A methionine on a surface loop marks this site on a glutathione peroxidase from a Gammaproteobacteria bacterium, with a tryptophan and a lysine on another loop nearby. The binder was a 119-residue nanobody.

Target sequence: MEPNIYSINFQDSKEAEKNLEEYKGKYILIVNVASKCGLTPQYKGLKQIQDSYEKDLQVIGFPCNQFMGQEPGTDEEIQTFCKTKYDVNFPVMKKIEVNGSNTHPLYEYLKSEKTGILTEAIKWNFTKFLVDRDGNVIKRYSPQTEPSEIEEELKDIIE

Starting nanobody: QVQLVESGGGLVQAGGSLRLSCAASGITISRLALGWYRQAPGKERELVAGIAPGGGNPYYADSVKGRFTISRDNAKNTVYLQMNSLKPEDTAVYYCAALDPDNDNRRYWGQGTQVTVSS

Computed backbone of the complex, before any changes:
Amino acid sequence: MEPNIYSINFQDSKEAEKNLEEYKGKYILIVNVASKCGLTPQYKGLKQIQDSYEKDLQVIGFPCNQFMGQEPGTDEEIQTFCKTKYDVNFPVMKKIEVNGSNTHPLYEYLKSEKTGILTEAIKWNFTKFLVDRDGNVIKRYSPQTEPSEIEEELKDIIE
Amino acid sequence: QVQLVESGGGLVQAGGSLRLSCAASGITISRLALGWYRQAPGKERELVAGIAPGGGNPYYADSVKGRFTISRDNAKNTVYLQMNSLKPEDTAVYYCAALDPDNDNRRYWGQGTQVTVSS
């Protein structure tokens, strides 16, 4: 059996080991993020989703510098940016790679054929994956899909 | 072979305007992320303006917001940077860049064009 999404380890911004086990039973919205992107204002809508579904869903951000170098800062600078500019209230993890030979195992999993989602490279900042309460990846959202559109869908999925 | 060729740089008085062009060949820009970077002597290269694949609002660095406009013309396979209200601090070599998200985020760079803003 292939490992499930909950067994995949990653690091928080202080390099502590984490995984998604603590969110089992919740939906999880996984987003690769950047601070210097025209889509960076989506942090506001992601915060809104987290506020609306604090008991049923966890938003998690993974900073990535692979898209035109739009996340060049240190993990500490990224945390400061998220807090001060957007008052982000969900975890933003250690910066990772999402494409190429050094792709983080979580993103190898999210992109794999084993999830039933189309196996495509991550196209840009703010690509989103929705994971259901049992750990199944059920939806992939394009960078251009606004968090408000996702929130409308979540009303049908969660409620 | 993919090539990005910048033009339109030069010497300009403070307060003036320039329009940079970046002609692409060997690749179609319509699906690419596109950007303009600049590098002043002794400084790190910085992203000035960018367009995501598939569109959306452009990104601008705070130092140029309201003065610079990035655009593209898919029919001419060309990216532009309109630079208005130029300041001596804008003096740099300007580079056009493209990123292909469908080809493992392969990045292409132009050779650069010098912009010099005199007081």

All structures and effects described here are model predictions, and none was checked by experiment. Numbering is sequential along each chain and follows no antibody scheme. Every change was made to the nanobody, on the running best of the time.

The first variant combined A33->M in CDR1 with Y59->S in CDR2. A33 lay against target M68 and W124, and Y59 against target K36 and C37. The predicted effect on affinity was detrimental. The complex could not be modelled reliably. Methionine may have crowded a tight spot, or serine left too little contact surface.

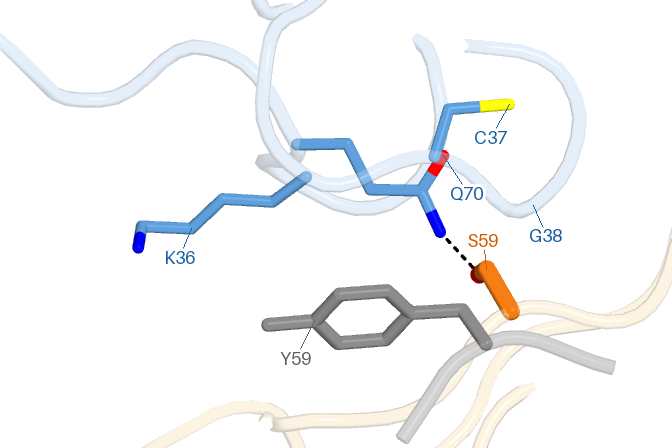
Y59->S near target K36, C37, G38 and Q70, with the old side chain gray, the new one orange and target residues blue. These views use one predicted model apiece and draw its polar contacts as dashes; the text follows the consensus of the predictions, so the two can differ.

G35->W, at a CDR1 glycine grazing target M68, came with Y59->D, which replaced the ring beside target K36 and C37. Our calculations indicated that the pair disfavored complex formation. No dependable binding geometry emerged, so any attraction between aspartate and the target lysine apparently failed to offset the added bulk or the lost ring.

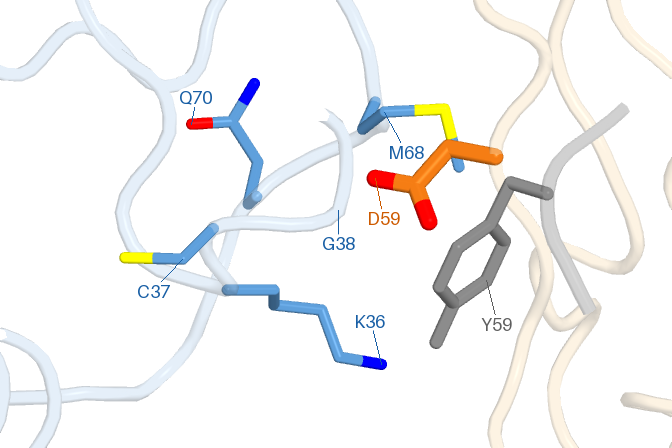
Y59->D with target K36, C37, G38, M68 and Q70.

G56->F altered a CDR2 position with no lasting target contact, and L99->N replaced a CDR3 leucine resting on target F67 and M68. This variant was predicted to bind the target better, and it became the running best. F56 reached target L39 and Q144, binder N57 settled against target G38, and binder N99 only brushed target Q66 and M68. New surface buried by CDR2 may have outweighed the lost leucine contacts, although neither change was tried alone.

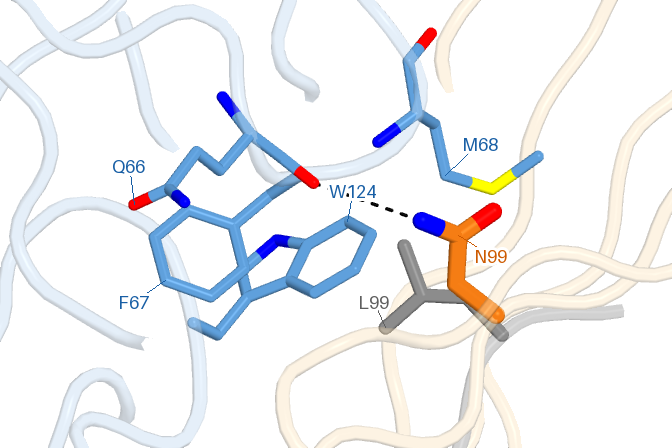
L99->N with target Q66, F67, M68 and W124.

G35->Q and Y59->Q put glutamine at both the position skimming target M68 and the one covering target K36 and C37. With the running best as the baseline, they lowered predicted affinity sharply. The binder's placement became uncertain. Glutamine is much larger than glycine and lacks tyrosine's broad face, and either could have mattered.

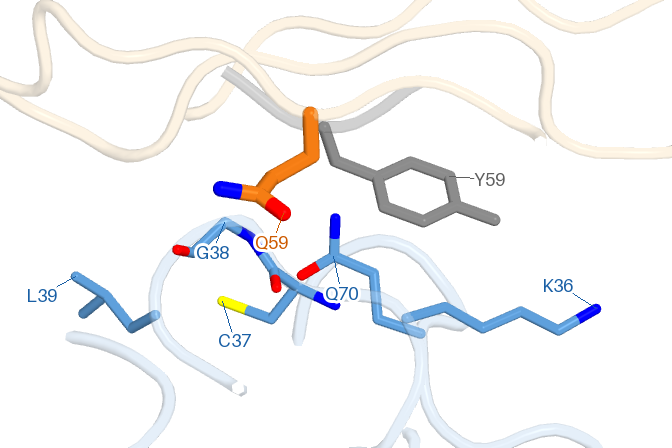
Y59->Q, overlaid on the earlier pose, with target K36, C37, G38, L39 and Q70.

Y59->R replaced the tyrosine on target K36 and C37, while N99->W enlarged a residue in light contact with target Q66 and M68. The computed effect on affinity was strongly detrimental, with no trustworthy model of the complex. Arginine may have been repelled by the target lysine, and tryptophan may not have fitted.

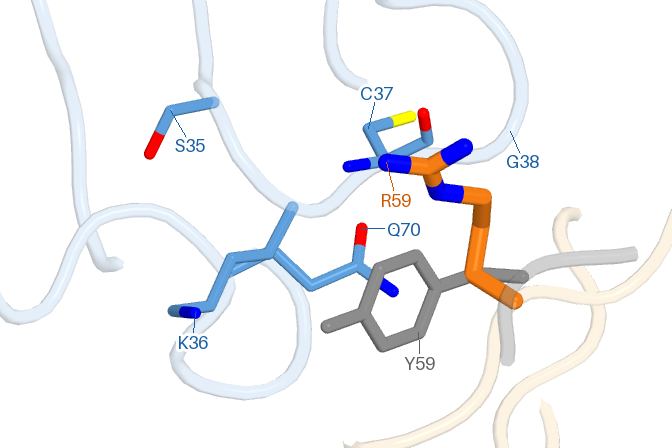
Y59->R with target S35, K36, C37, G38 and Q70.

P53->F changed the CDR2 proline lying on target W124, and D104->V a CDR3 aspartate at the fringe of target N99 and G100. Our calculations indicated that these changes strongly disfavored complex formation. They left no convincing arrangement of the two chains, and the cost could have come from either loop.

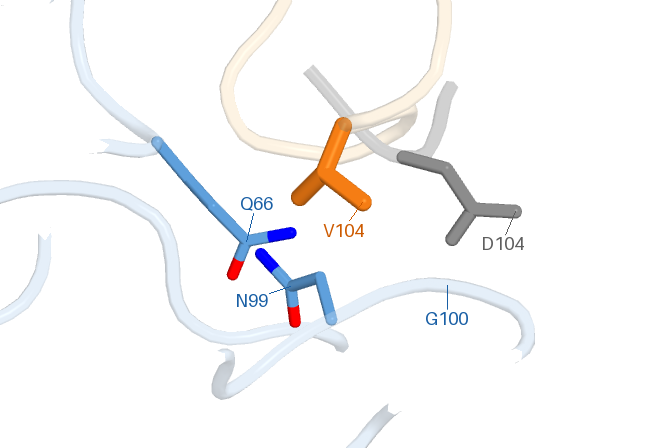
D104->V, overlaid on the earlier pose, with target Q66, N99 and G100.

P53->Y was a single change at the proline against target W124. The variant was expected to bind much worse, and its position on the target was unresolved. Proline is compact and restrains the backbone, so an aromatic ring likely crowded the tryptophan or let CDR2 change shape. The same could explain the preceding variant.

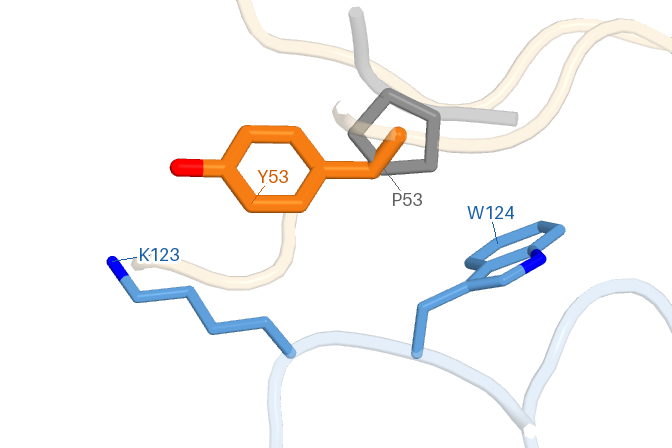
P53->Y, overlaid on the earlier pose, with target K123 and W124.

R31->A shortened a CDR1 arginine that had no persistent contact with the target. Relative to the running best, predicted affinity stayed about at baseline, and the change was not kept. Alanine made no lasting contact either, suggesting that this position contributed little.

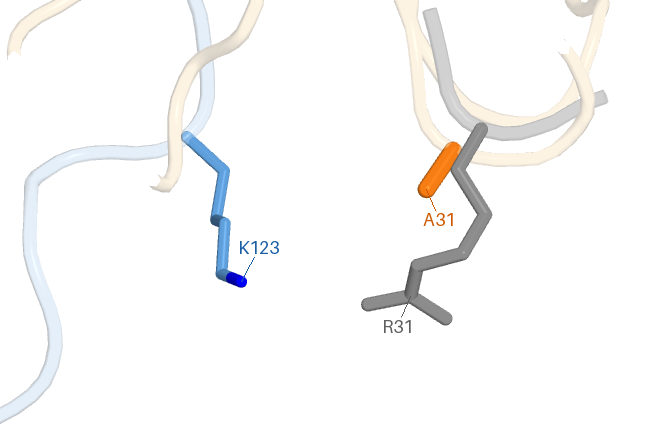
R31->A with target K123.

Y59->N and N99->Y exchanged residue types between the position on target K36 and C37 and the one just reaching target Q66 and M68. The expected effect on affinity was highly detrimental. No reliable complex was obtained. As before, the loss of the ring at binder position 59 could not be separated from added bulk at binder position 99.

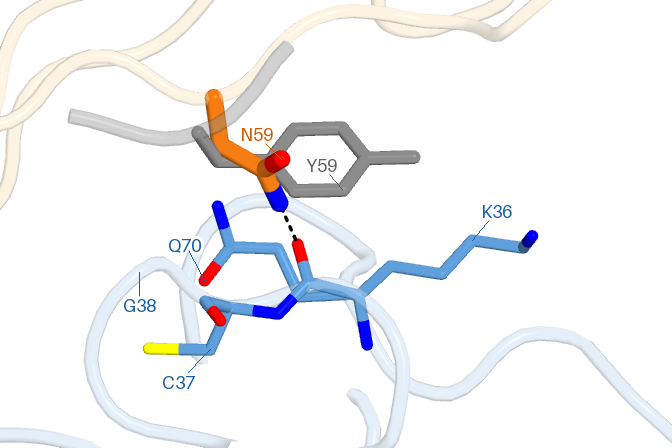
Y59->N with target K36, C37, G38 and Q70.

F56->S removed the ring touching target L39 and Q144. Our calculations indicated that this was roughly neutral toward complex formation, and F56 stayed. Serine had no steady contact, but the backbone of binder P53 gained a hydrogen bond to target Q144, which may have compensated. In this background, the ring seemed dispensable.

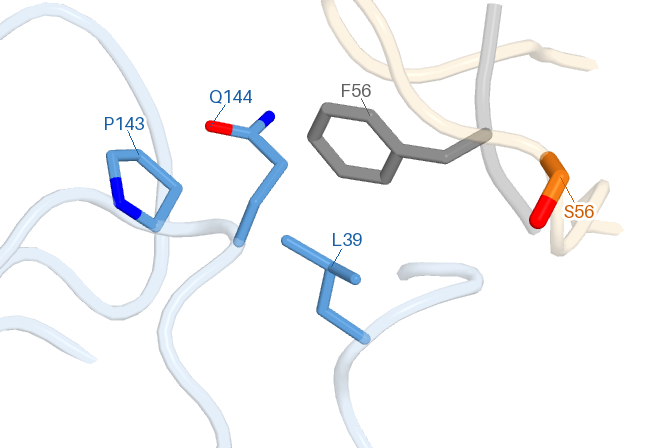
F56->S with target L39, P143 and Q144.

N57->E and P58->A changed neighbors in CDR2, where the asparagine sat against target G38 and L39 and the proline grazed target G38. The variant was predicted to bind better and took over as the running best. E57 kept those contacts and formed hydrogen bonds to target W124 and the backbone of target G38, while binder F56 now reached target P143. Glutamate's longer arm plausibly let it accept bonds from both NH groups. A58 remained peripheral, though it may have helped by freeing the loop.

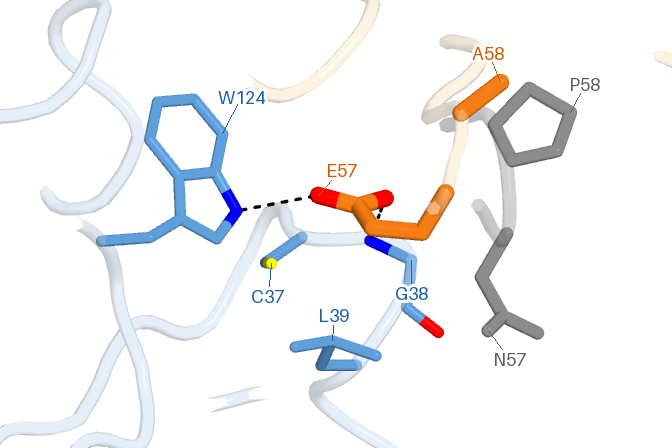
N57->E and P58->A with target C37, G38, L39 and W124.

A33->I and G35->L added branched hydrophobic side chains where alanine met target M68 and W124 and glycine skimmed target M68. Against the running best, they greatly lowered predicted affinity. The binder could no longer be placed with confidence. The small residues probably left room for the target methionine, room that larger ones would fill.

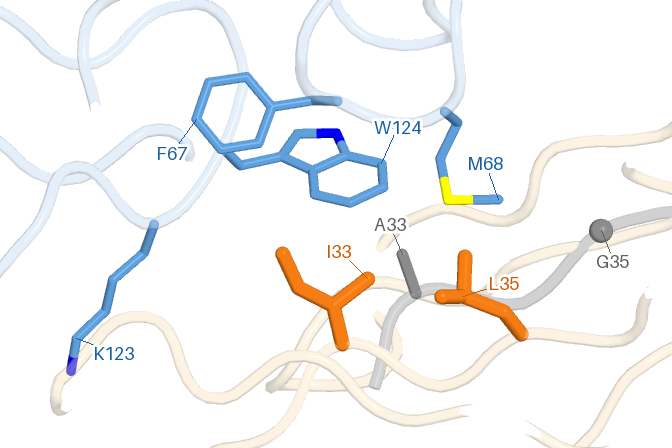
A33->I and G35->L with target F67, M68, K123 and W124.

F56->I replaced the ring that by then lay against target W124, P143 and Q144. The modelled effect on affinity was severely detrimental. Isoleucine made no stable contact, and binder E57 lost its hydrogen bonds and its contact with target L39. A hydrogen bond from binder P53 to target Q144 and a contact between binder N99 and target W124 did not make up for this. Serine had been tolerated before E57 arrived, so the ring may have become important as a support for the glutamate, or isoleucine's branched shape may have distorted the loop.

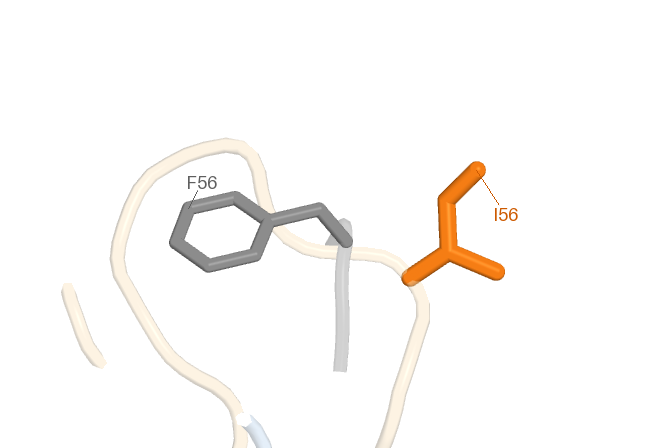
F56->I, with the old binder overlaid on the new pose and no target residue near enough to draw.

R107->M changed a CDR3 arginine lying against target M68. Our calculations indicated that it strongly favored complex formation, making this the running best. M107 kept that contact, binder N99 and N105 each gained a hydrogen bond to the backbone of target Q66, and binder P101 met target F67. An uncharged, flexible side chain probably suited the hydrophobic methionine better and let CDR3 settle closer.

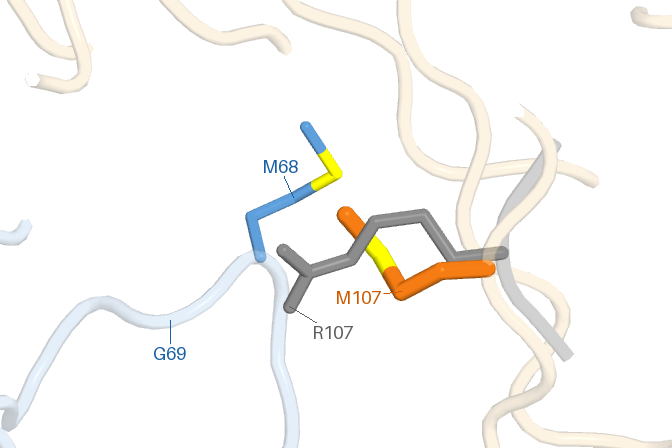
R107->M with target M68 and G69.

P53->Y and Y59->D altered the CDR2 contacts with target W124 and with target K36 and C37, respectively. The variant was predicted to bind far worse, and no credible pose was found. P53->Y had been very costly alone, so this said little about the aspartate.

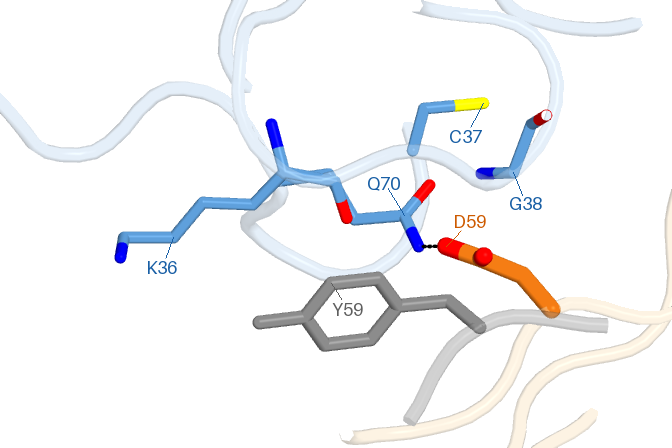
Y59->D with target K36, C37, G38 and Q70.

F56->I and E57->F replaced the ring on target W124, P143 and Q144 and the glutamate bonded to target G38 and W124. From the running best's baseline, predicted affinity fell steeply. F57 touched target L39 and Q144, I56 hardly reached target Q144, and binder P101 lost its contact with target F67. Moving the ring one position along apparently could not replace the glutamate's hydrogen bonds, which a phenylalanine side chain cannot make.

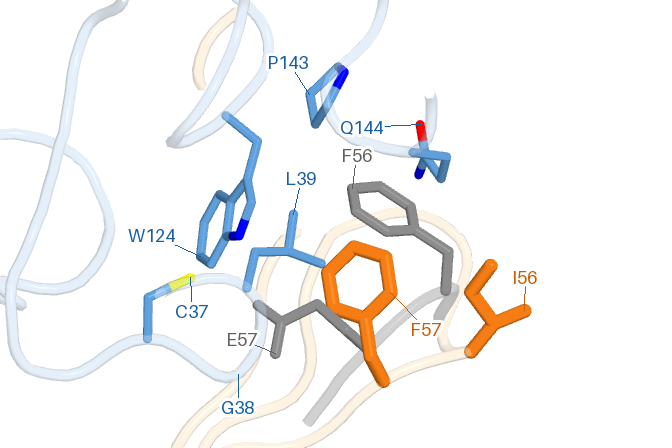
F56->I and E57->F with target C37, G38, L39, W124, P143 and Q144.

F56->L again replaced the ring against target W124, P143 and Q144, alongside A98->L at a CDR3 position grazing target M68. The predicted effect on affinity was strongly detrimental. L56 held no lasting contact, L98 stayed marginal, and binder E57 lost its bonds to target G38 and W124. This echo of F56->I suggested that the flat ring helped position the glutamate, though A98->L may have contributed.

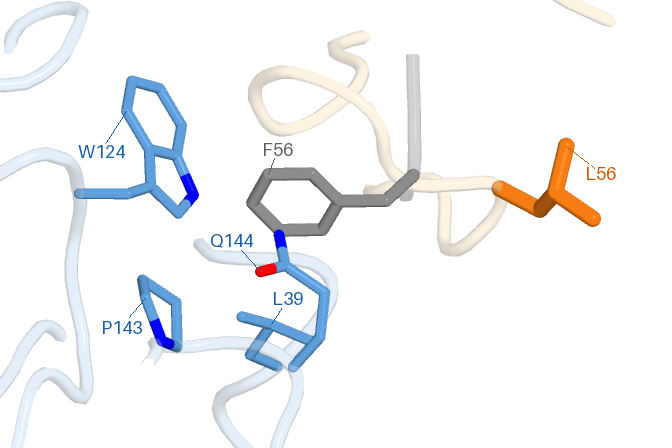
F56->L with target L39, W124, P143 and Q144.

L34->I and G35->T changed adjacent CDR1 residues, both in slight contact with target M68. Our calculations indicated that they heavily disfavored complex formation, leaving the binding geometry undetermined. Both new side chains branch close to the backbone and may have disturbed the surface that received the methionine.

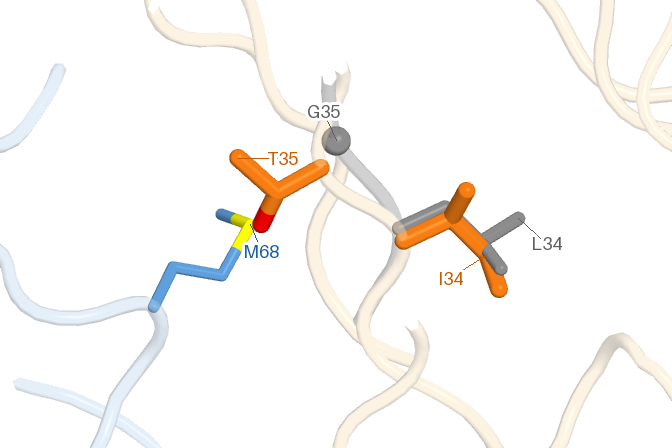
L34->I and G35->T with target M68.

The best design overall carried G56->F, N57->E, P58->A, L99->N and R107->M. It was predicted to bind far better than the start, with a confidently modelled interface.

Final nanobody: QVQLVESGGGLVQAGGSLRLSCAASGITISRLALGWYRQAPGKERELVAGIAPGGFEAYYADSVKGRFTISRDNAKNTVYLQMNSLKPEDTAVYYCAANDPDNDNRMYWGQGTQVTVSS

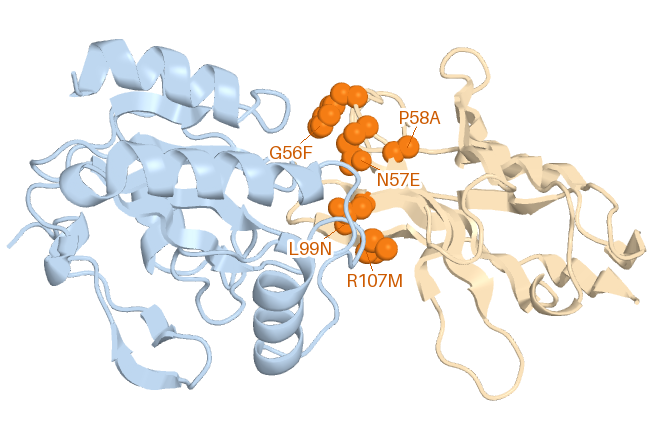
The final complex, with the target pale blue, the binder pale orange and side chains that differ from the start as orange spheres.

The predictions favored a roomy, uncharged setting for target M68: small binder residues at 33 and 35, methionine at 107, and framework Y37 bonded to the target backbone. Around target W124, they favored compact binder P53 and an aromatic F56 together with E57, which accepted hydrogen bonds from that tryptophan and target G38. In CDR3, binder N99 and N105 bonded to the backbone of target Q66, and binder D102, never varied, kept a salt bridge with target K123. Binder Y59 covered target K36 and C37, and every variant lacking it fared worse, though always with a second change. The predictions argued against an aromatic residue at binder position 53, aliphatic replacements for F56 beside E57 and, less firmly because the changes came in pairs, added bulk at binder positions 33, 35 and 99.